# A nanobody against the ATP synthase epsilon chain

The target was the ATP synthase epsilon chain from Alphaproteobacteria.

Target sequence: MATLKVDLVSPERLLASVDADMAQIPGMMGDFTALPGHAPFLSTLRPGVVTIHSGGAQTAYFVTGGFAEVSPEAASVLAEEAVERDQLTRAFLDAKLAEAEAAASIAPEEMKAAAALRVNDYRTLIAHSGL

Starting nanobody, numbered sequentially rather than by an antibody scheme: QVQLVESGGGLVQAGGSLRLSCGASGTISSFAIVGWYRQASGKQRELVASIFRLGLIYYADSVKGRFTISRDNAKNTVYLQMNSLKPEDTAVYYCKAERPGSNGIEAYWGQGTQVTVSS

Modelled complex:
């Protein structure tokens, strides 16, 4: 039975490591699924939920951004920040939106589009979150 | 039991280079993260660089472009190449590694190696 070693990490620590059937990851170009045998792949992340499926169970984390690296045997999700989905609050999302708005207000020209996307991502998440 | 042993520290003049090594008694590739930290006298320990299982790397802003982290699985060692050293880089440097264990996440620290950069 093929599995994929999925690590959820921050720069300083390992947050979770699971032998998984698959992981759903919010990539910059759209949500994607990492499966055992997946071709090598590297993507930046948008704010969203990483869902790890193992043996009929799932664990979910909200990530604020970062990178995902996938190989046939493993996936590493390097999160800026991660919060278990069950612990996600409206206050957390509001704080992240405020941070994104502040960063956008001072963004240099080459970063304006990325900063604006990040603000819109949080507004969309808040509008659809039911929190 | 995993033991991490740092080496390569010492005294060097500003602008010089040192290479730190972090050797592991277990298989270094079994860790999801291996990182270098430093602690200057009177300050909090801070992250310098991390290397992840698949080879992604993170650097603190203060060292980008000057420090390079790498991993040699055959030698079971993680390195920190430190170039263009400044007096502000003076600190004890620690290696840290993390992986899953039976009771949650296992973290291991080395004992540290002193780096002193003179002006």
């Amino acid at each position: 039975m093929a599995t994929l070693k999925v690590d959820l990490v921050s720069p300083e620590r390992l947050l979770a490591s699971v032998d998984a059937d698959m992981a759903q990851i919010p990539g910059m170009m759209g949500d994607f699924t990492a499966l055992p045998g997946h071709a090598p792949f590297l993507s930046t992340l948008r704010p969203g939920v990483v869902t790890i499926h193992s043996g009929g169970a799932q664990t979910a984390y909200f990530v604020t951004g970062g990178f995902a690296e996938v190989s046939p045997e493993a996936a590493s999700v390097l999160a800026e920040e991660a919060v278990e989905r069950d612990q996600l609050t409206r206050a957390f999302l509001d704080a992240k939106l405020a941070e994104a708005e502040a960063a956008a207000s001072i963004a240099p020209e080459e970063m304006k589009a990325a900063a604006a996307l990040r603000v819109n991502d949080y507004r969309t998440l808040i509008a659809h979150s039911g929190l | 039991q995993v033991q991490l042993v740092e080496s390569g520290g010492g005294l060097v003049q500003a602008g010089g280079s040192l290479r730190l090594s972090c050797g592991a008694s277990g298989t270094i590739s079994s860790f999801a993260i291996v990182g270098w930290y430093r602690q200057a006298s009177g300050k909090q320990r801070e992250l310098v660089a991390s290397i992840f299982r698949l080879g992604l790397i993170y650097y603190a802003d203060s060292v980008k472009g000057r420090f390079t982290i790498s991993r040699d699985n055959a030698k079971n060692t993680v390195y920190l190449q430190m170039n263009s050293l400044k007096p502000e880089d003076t600190a004890v440097y620690y290696c840290k590694a993390e992986r899953p264990g039976s009771n949650g996440i296992e973290a291991y620290w080395g004992q540290g190696t002193q780096v002193t950069v003179s002006s």

All structures, and every gain, loss or preservation of binding, were computed rather than measured.

## CDR2 and its CDR1 neighbors

Following F52→I/R53→L in the nanobody's CDR2, the predicted complex was far less stable. F52 had rested against target V9, S10, P11 and L78, while R53 had touched target K5 and formed a salt bridge with target D7. The variant could not be placed reliably on the target. Losing either the aromatic ring or the charge could have been responsible.

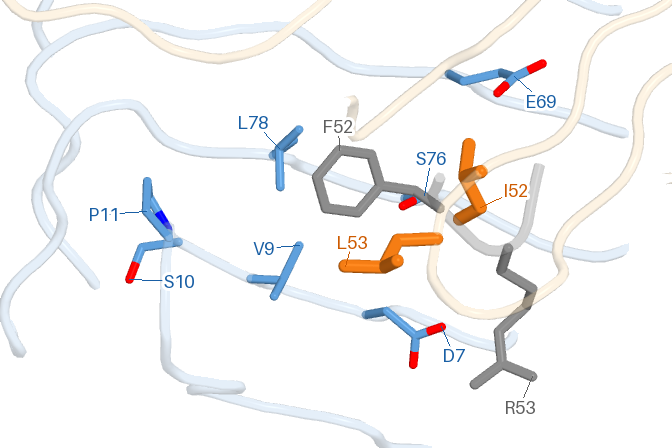
F52→I/R53→L near target D7, V9, P11 and L78, with old side chains gray, new ones orange and target residues blue. Here and below, any dashes link polar atoms that lie close in one sampled model; the text follows the consensus of the predictions, so the two can differ.

With L56→M/I57→K present, the binder's modelled hold tightened, and this variant became the current lead. M56 kept leucine's contact with target E69, added a backbone hydrogen bond to it and reached target S76. Position 57 made no lasting contact before or after, so the flexible methionine seemed the likelier contributor, although it was not tested alone.

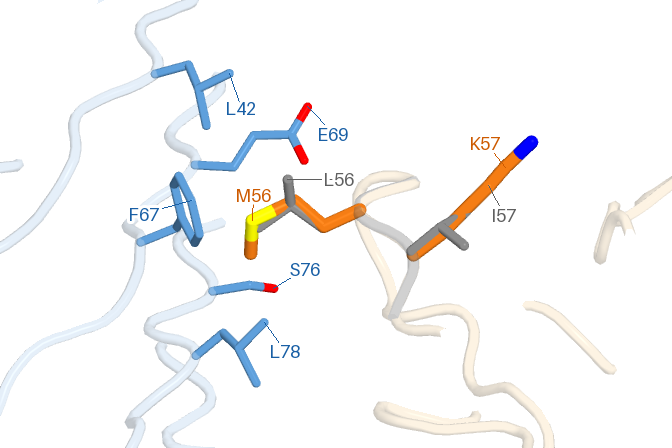
L56→M/I57→K with target E69, S76 and L78.

I33→L/S50→P, in CDR1 and CDR2, gave about the same predicted binding and was not kept. I33 had touched target E12, R13 and L14, whereas L33 reached only R13. Proline, lacking serine's hydroxyl, replaced a hydrogen bond to the target P11 backbone with simple packing. The contacts did not explain why these losses cost so little.

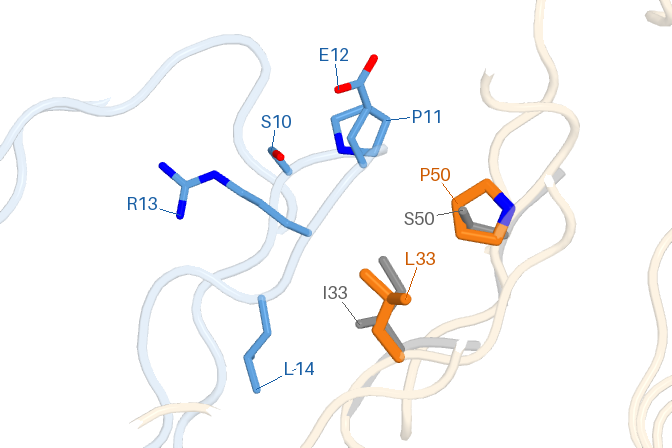
I33→L/S50→P beside target residues S10 to L14.

When introduced into the current lead, A32→G/R53→Y greatly impaired predicted binding. A32 had lain against target D7 and L14, and R53 had paired with that same aspartate. No dependable binding arrangement emerged. Both substitutions removed something that met target D7, a methyl group and a positive charge, so this variant alone could not separate their effects.

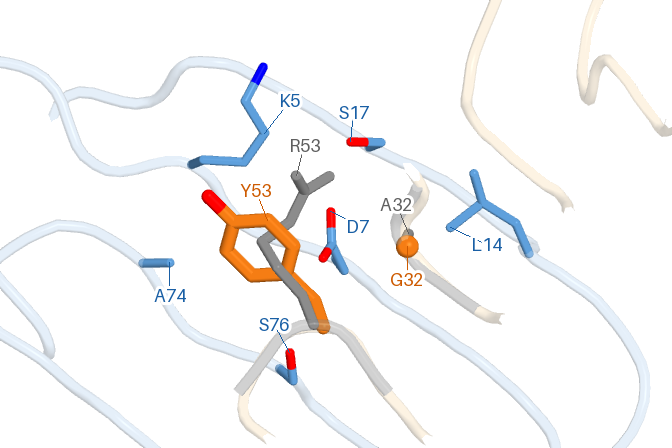
A32→G/R53→Y laid onto the earlier pose, near target K5, D7 and L14.

With I33→Q/M56→K, computed binding deteriorated sharply against the current lead. I33 had covered target E12 to L14, and M56 had met target E69 and S76; where their replacements sat was uncertain. Lysine might look like a natural partner for target E69, but the result suggested that nonpolar packing mattered more at one or both positions.

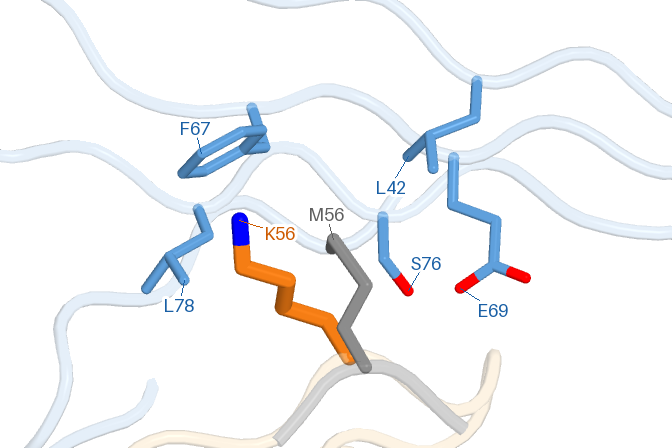
M56→K laid onto the earlier pose, near target F67, E69 and S76.

F52→Y/Y58→N was a predicted setback, and the nanobody adopted a different pose. F52 had contacted target V9, S10 and L78, but Y52 lay against target L42, F67 and E69. N58 lost the contact that tyrosine had made with target P11. An added hydroxyl at 52, a missing ring at 58, or both may have disfavored the original placement.

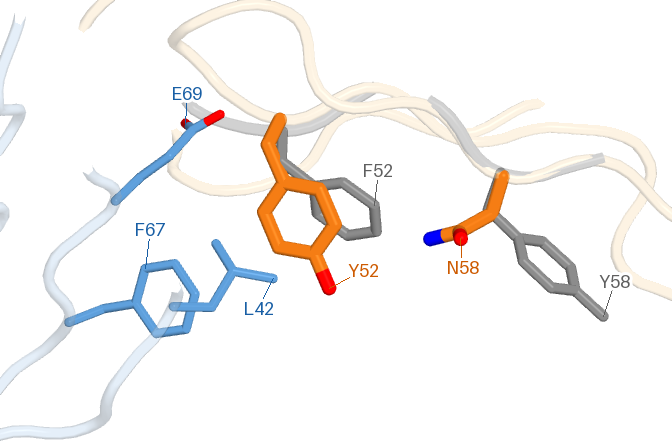
F52→Y/Y58→N with target L42, F67 and E69, the old binder laid onto the new pose.

## CDR3 together with CDR2

Following F52→Y/E98→R, the modelled complex was much less stable, with no well-defined pose. In CDR3, E98 had touched target R13 and L14 and hydrogen-bonded to the L14 backbone. Arginine would put a positive charge near target R13, a plausible penalty, but the tyrosine at 52 was also suspect, having appeared in the previous setback.

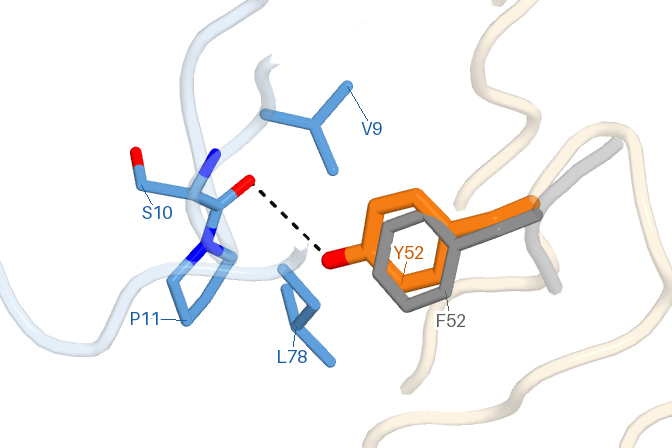
F52→Y with target V9, S10, P11 and L78.

With L54→N/P100→E in place, the predicted hold loosened greatly. L54 had nestled among target E69, V70, S71, A74 and A75, and P100 had touched target S17. The new contacts could not be assigned. Polar asparagine probably suited the leucine's site poorly, though the new charge at 100 may have contributed.

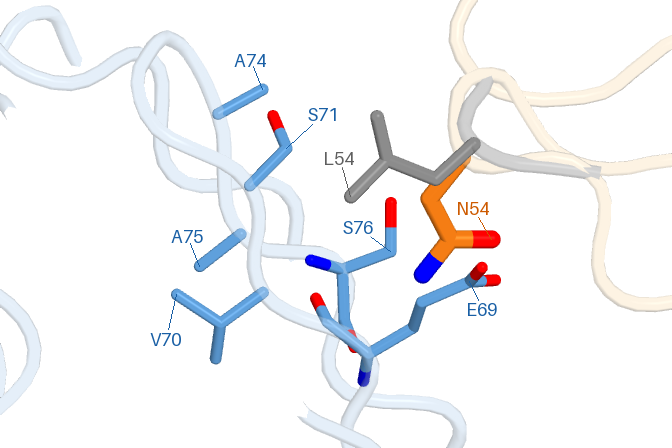
L54→N laid onto the earlier pose, among target E69, V70, S71, A74 and A75.

## Around the target's P11–E12 loop

I33→F gave a better predicted binder and became the current lead. Where isoleucine had touched target E12, R13 and L14, phenylalanine met P11, E12 and R13, and binder I105 gained a contact with target A16. The broad ring appeared to cover the loop well enough to outweigh losses elsewhere, including the backbone hydrogen bond between binder M56 and target E69.

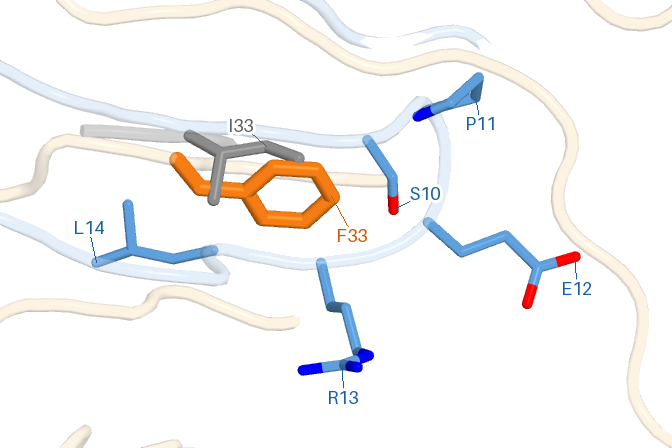
I33→F beside target P11, E12, R13 and L14.

Introduced on its own, Y58→L severely impaired computed binding. Leucine retained tyrosine's contact with target P11 and added target L78, while binder M56 lost target S76. These small shifts did not explain so large a drop. Aromatic rings often pack well against proline, which may be what leucine could not reproduce.

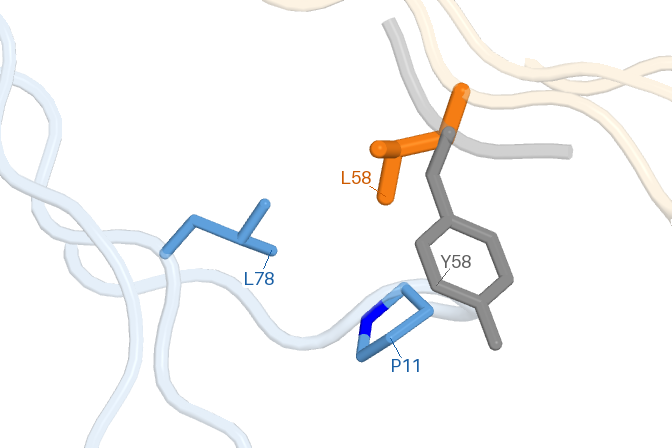
Y58→L with target P11 and L78.

## Across the target's strands

With R53→Y/M56→N, predicted binding fell far below that of the current lead, and no trustworthy pose was found. Tyrosine could not reproduce the R53 salt bridge to target D7, and asparagine was shorter and more polar than the methionine that had spanned target E69 and S76. Either loss might have sufficed.

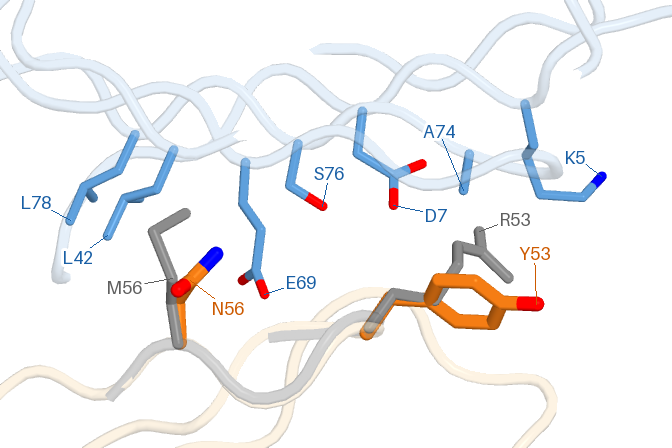
R53→Y/M56→N laid onto the earlier pose, near target D7, E69 and S76.

A32→T/M56→Q was a large computed setback that left the binder's placement unresolved. Branched threonine may have crowded target D7 and L14, where alanine had fitted. Glutamine offered roughly methionine's length toward target E69 and S76, but with a polar tip. Every polar replacement of M56 had now fared badly, though always alongside another substitution.

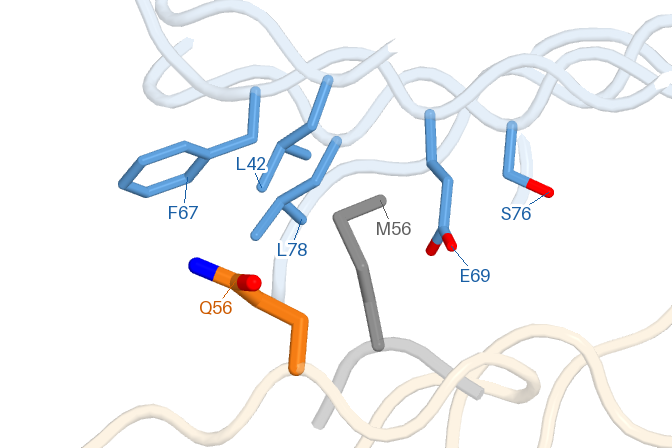
M56→Q with target L42, F67, E69, S76 and L78.

Following A32→G/P100→S, the predicted complex was more stable, and both substitutions entered the current lead. G32 gave up alanine's packing against target D7 and L14, only grazing D7 and V9. S100 kept proline's contact with target S17 and added a hydrogen bond to its backbone, while binder F33 gained target L14. The new bond, the extra room at 32, or both could have helped. Glycine's acceptability here also pointed toward R53→Y as the problem in A32→G/R53→Y.

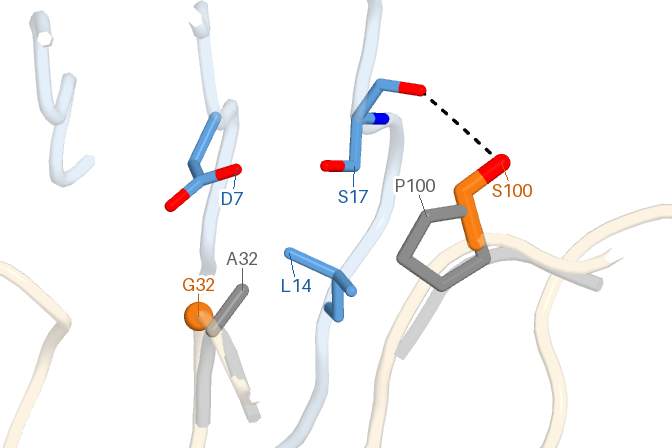
A32→G/P100→S with target D7, L14 and S17.

Once G55→H was present in CDR2, the modelled hold loosened. Glycine had brushed target E69, but histidine found no lasting partner, and neighboring binder L54 lost target E69 and V70. Glycine permits backbone shapes that other residues resist, so the substitution may have distorted the loop presenting L54.

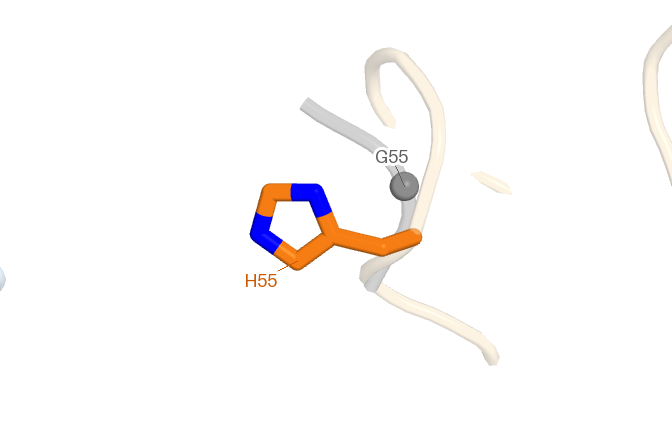
G55→H, the old binder laid onto the new pose, with no target residue close enough to draw.

R53→N made a worse predicted binder. Arginine had formed its salt bridge with target D7 despite lying near the like charge of target K5. The shorter, neutral asparagine only skimmed target D7, A74 and S76. This single substitution suggested that arginine's reach and salt bridge were worth more than relief from that repulsion.

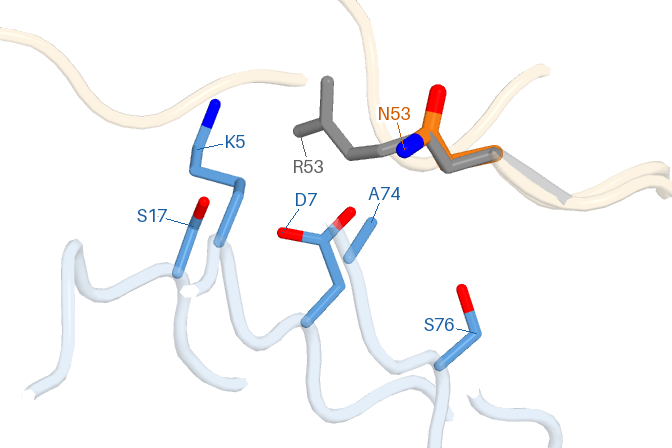
R53→N with target K5, D7, A74 and S76.

## CDR1 along target D7 to L14

When added to the current lead, G32→R/G55→S impaired predicted binding. Unlike the glycine, R32 formed a salt bridge with target D7, but binder R53 lost its own and hydrogen-bonded to target S76 instead. S55 lost glycine's faint contact with target E69. The new arginine seemed merely to displace an existing partner, and removing G55 may again have carried a cost.

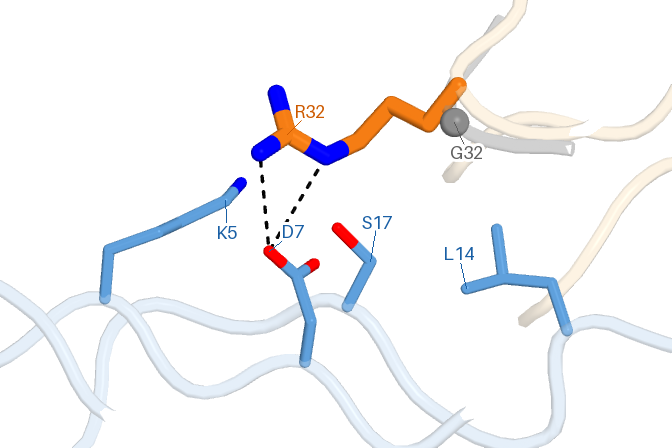
G32→R with target K5, D7, L14 and S17, the old binder laid onto the new pose.

With F33→W, computed binding deteriorated greatly against the current lead. F33 had covered target P11 through L14, whereas the tryptophan variant had no credible pose. Since phenylalanine had improved on isoleucine, the likeliest reading was that this site accommodated one ring but not a larger fused pair.

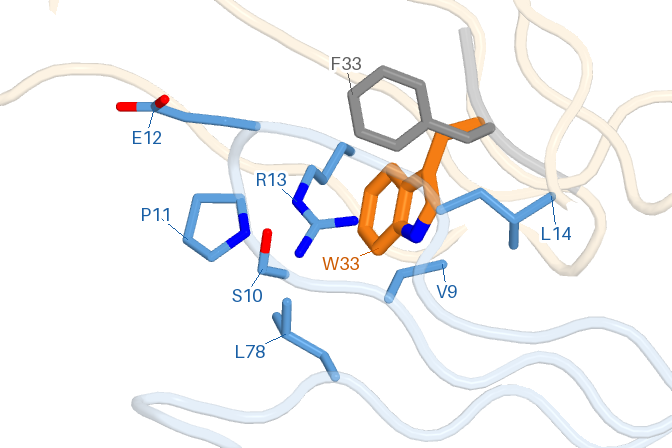
F33→W laid onto the earlier pose, near target V9 to L14 and L78.

## The interface as a whole

The best design carried A32→G/I33→F/L56→M/I57→K/P100→S. It was predicted to bind far better than the starting nanobody, with a confidently modelled interface.

Final sequence: QVQLVESGGGLVQAGGSLRLSCGASGTISSFGFVGWYRQASGKQRELVASIFRLGMKYYADSVKGRFTISRDNAKNTVYLQMNSLKPEDTAVYYCKAERSGSNGIEAYWGQGTQVTVSS

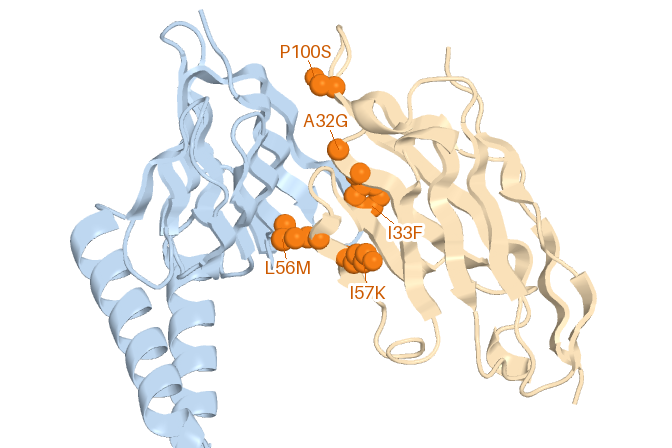
The final complex, with the target pale blue, the binder pale orange and side chains that differ from the start as orange spheres.

The predictions favored aromatic packing around the target's P11–E12 loop and adjoining strands: binder F33 over target P11 to L14, Y58 against target P11, and F52 against target V9 and L78. Nonpolar binder L54 and M56 suited the surface around target E69. Hydrogen bonds to the target backbone accompanied this packing, from binder S50 to P11, Y37 and K96 to E12, E98 to L14, and S100 to S17, although their individual worth was not isolated. Target D7 was best served by one long, positive partner, binder R53, with a small residue at 32.

In the binder, the predictions argued against tryptophan at 33, giving up the ring at 58, and replacing R53 or G55. Less directly, because the evidence came from paired substitutions, they also disfavored replacing F52, polar side chains at 33, 54 or 56, bulk at 32, a positive charge at 98 and a negative one at 100.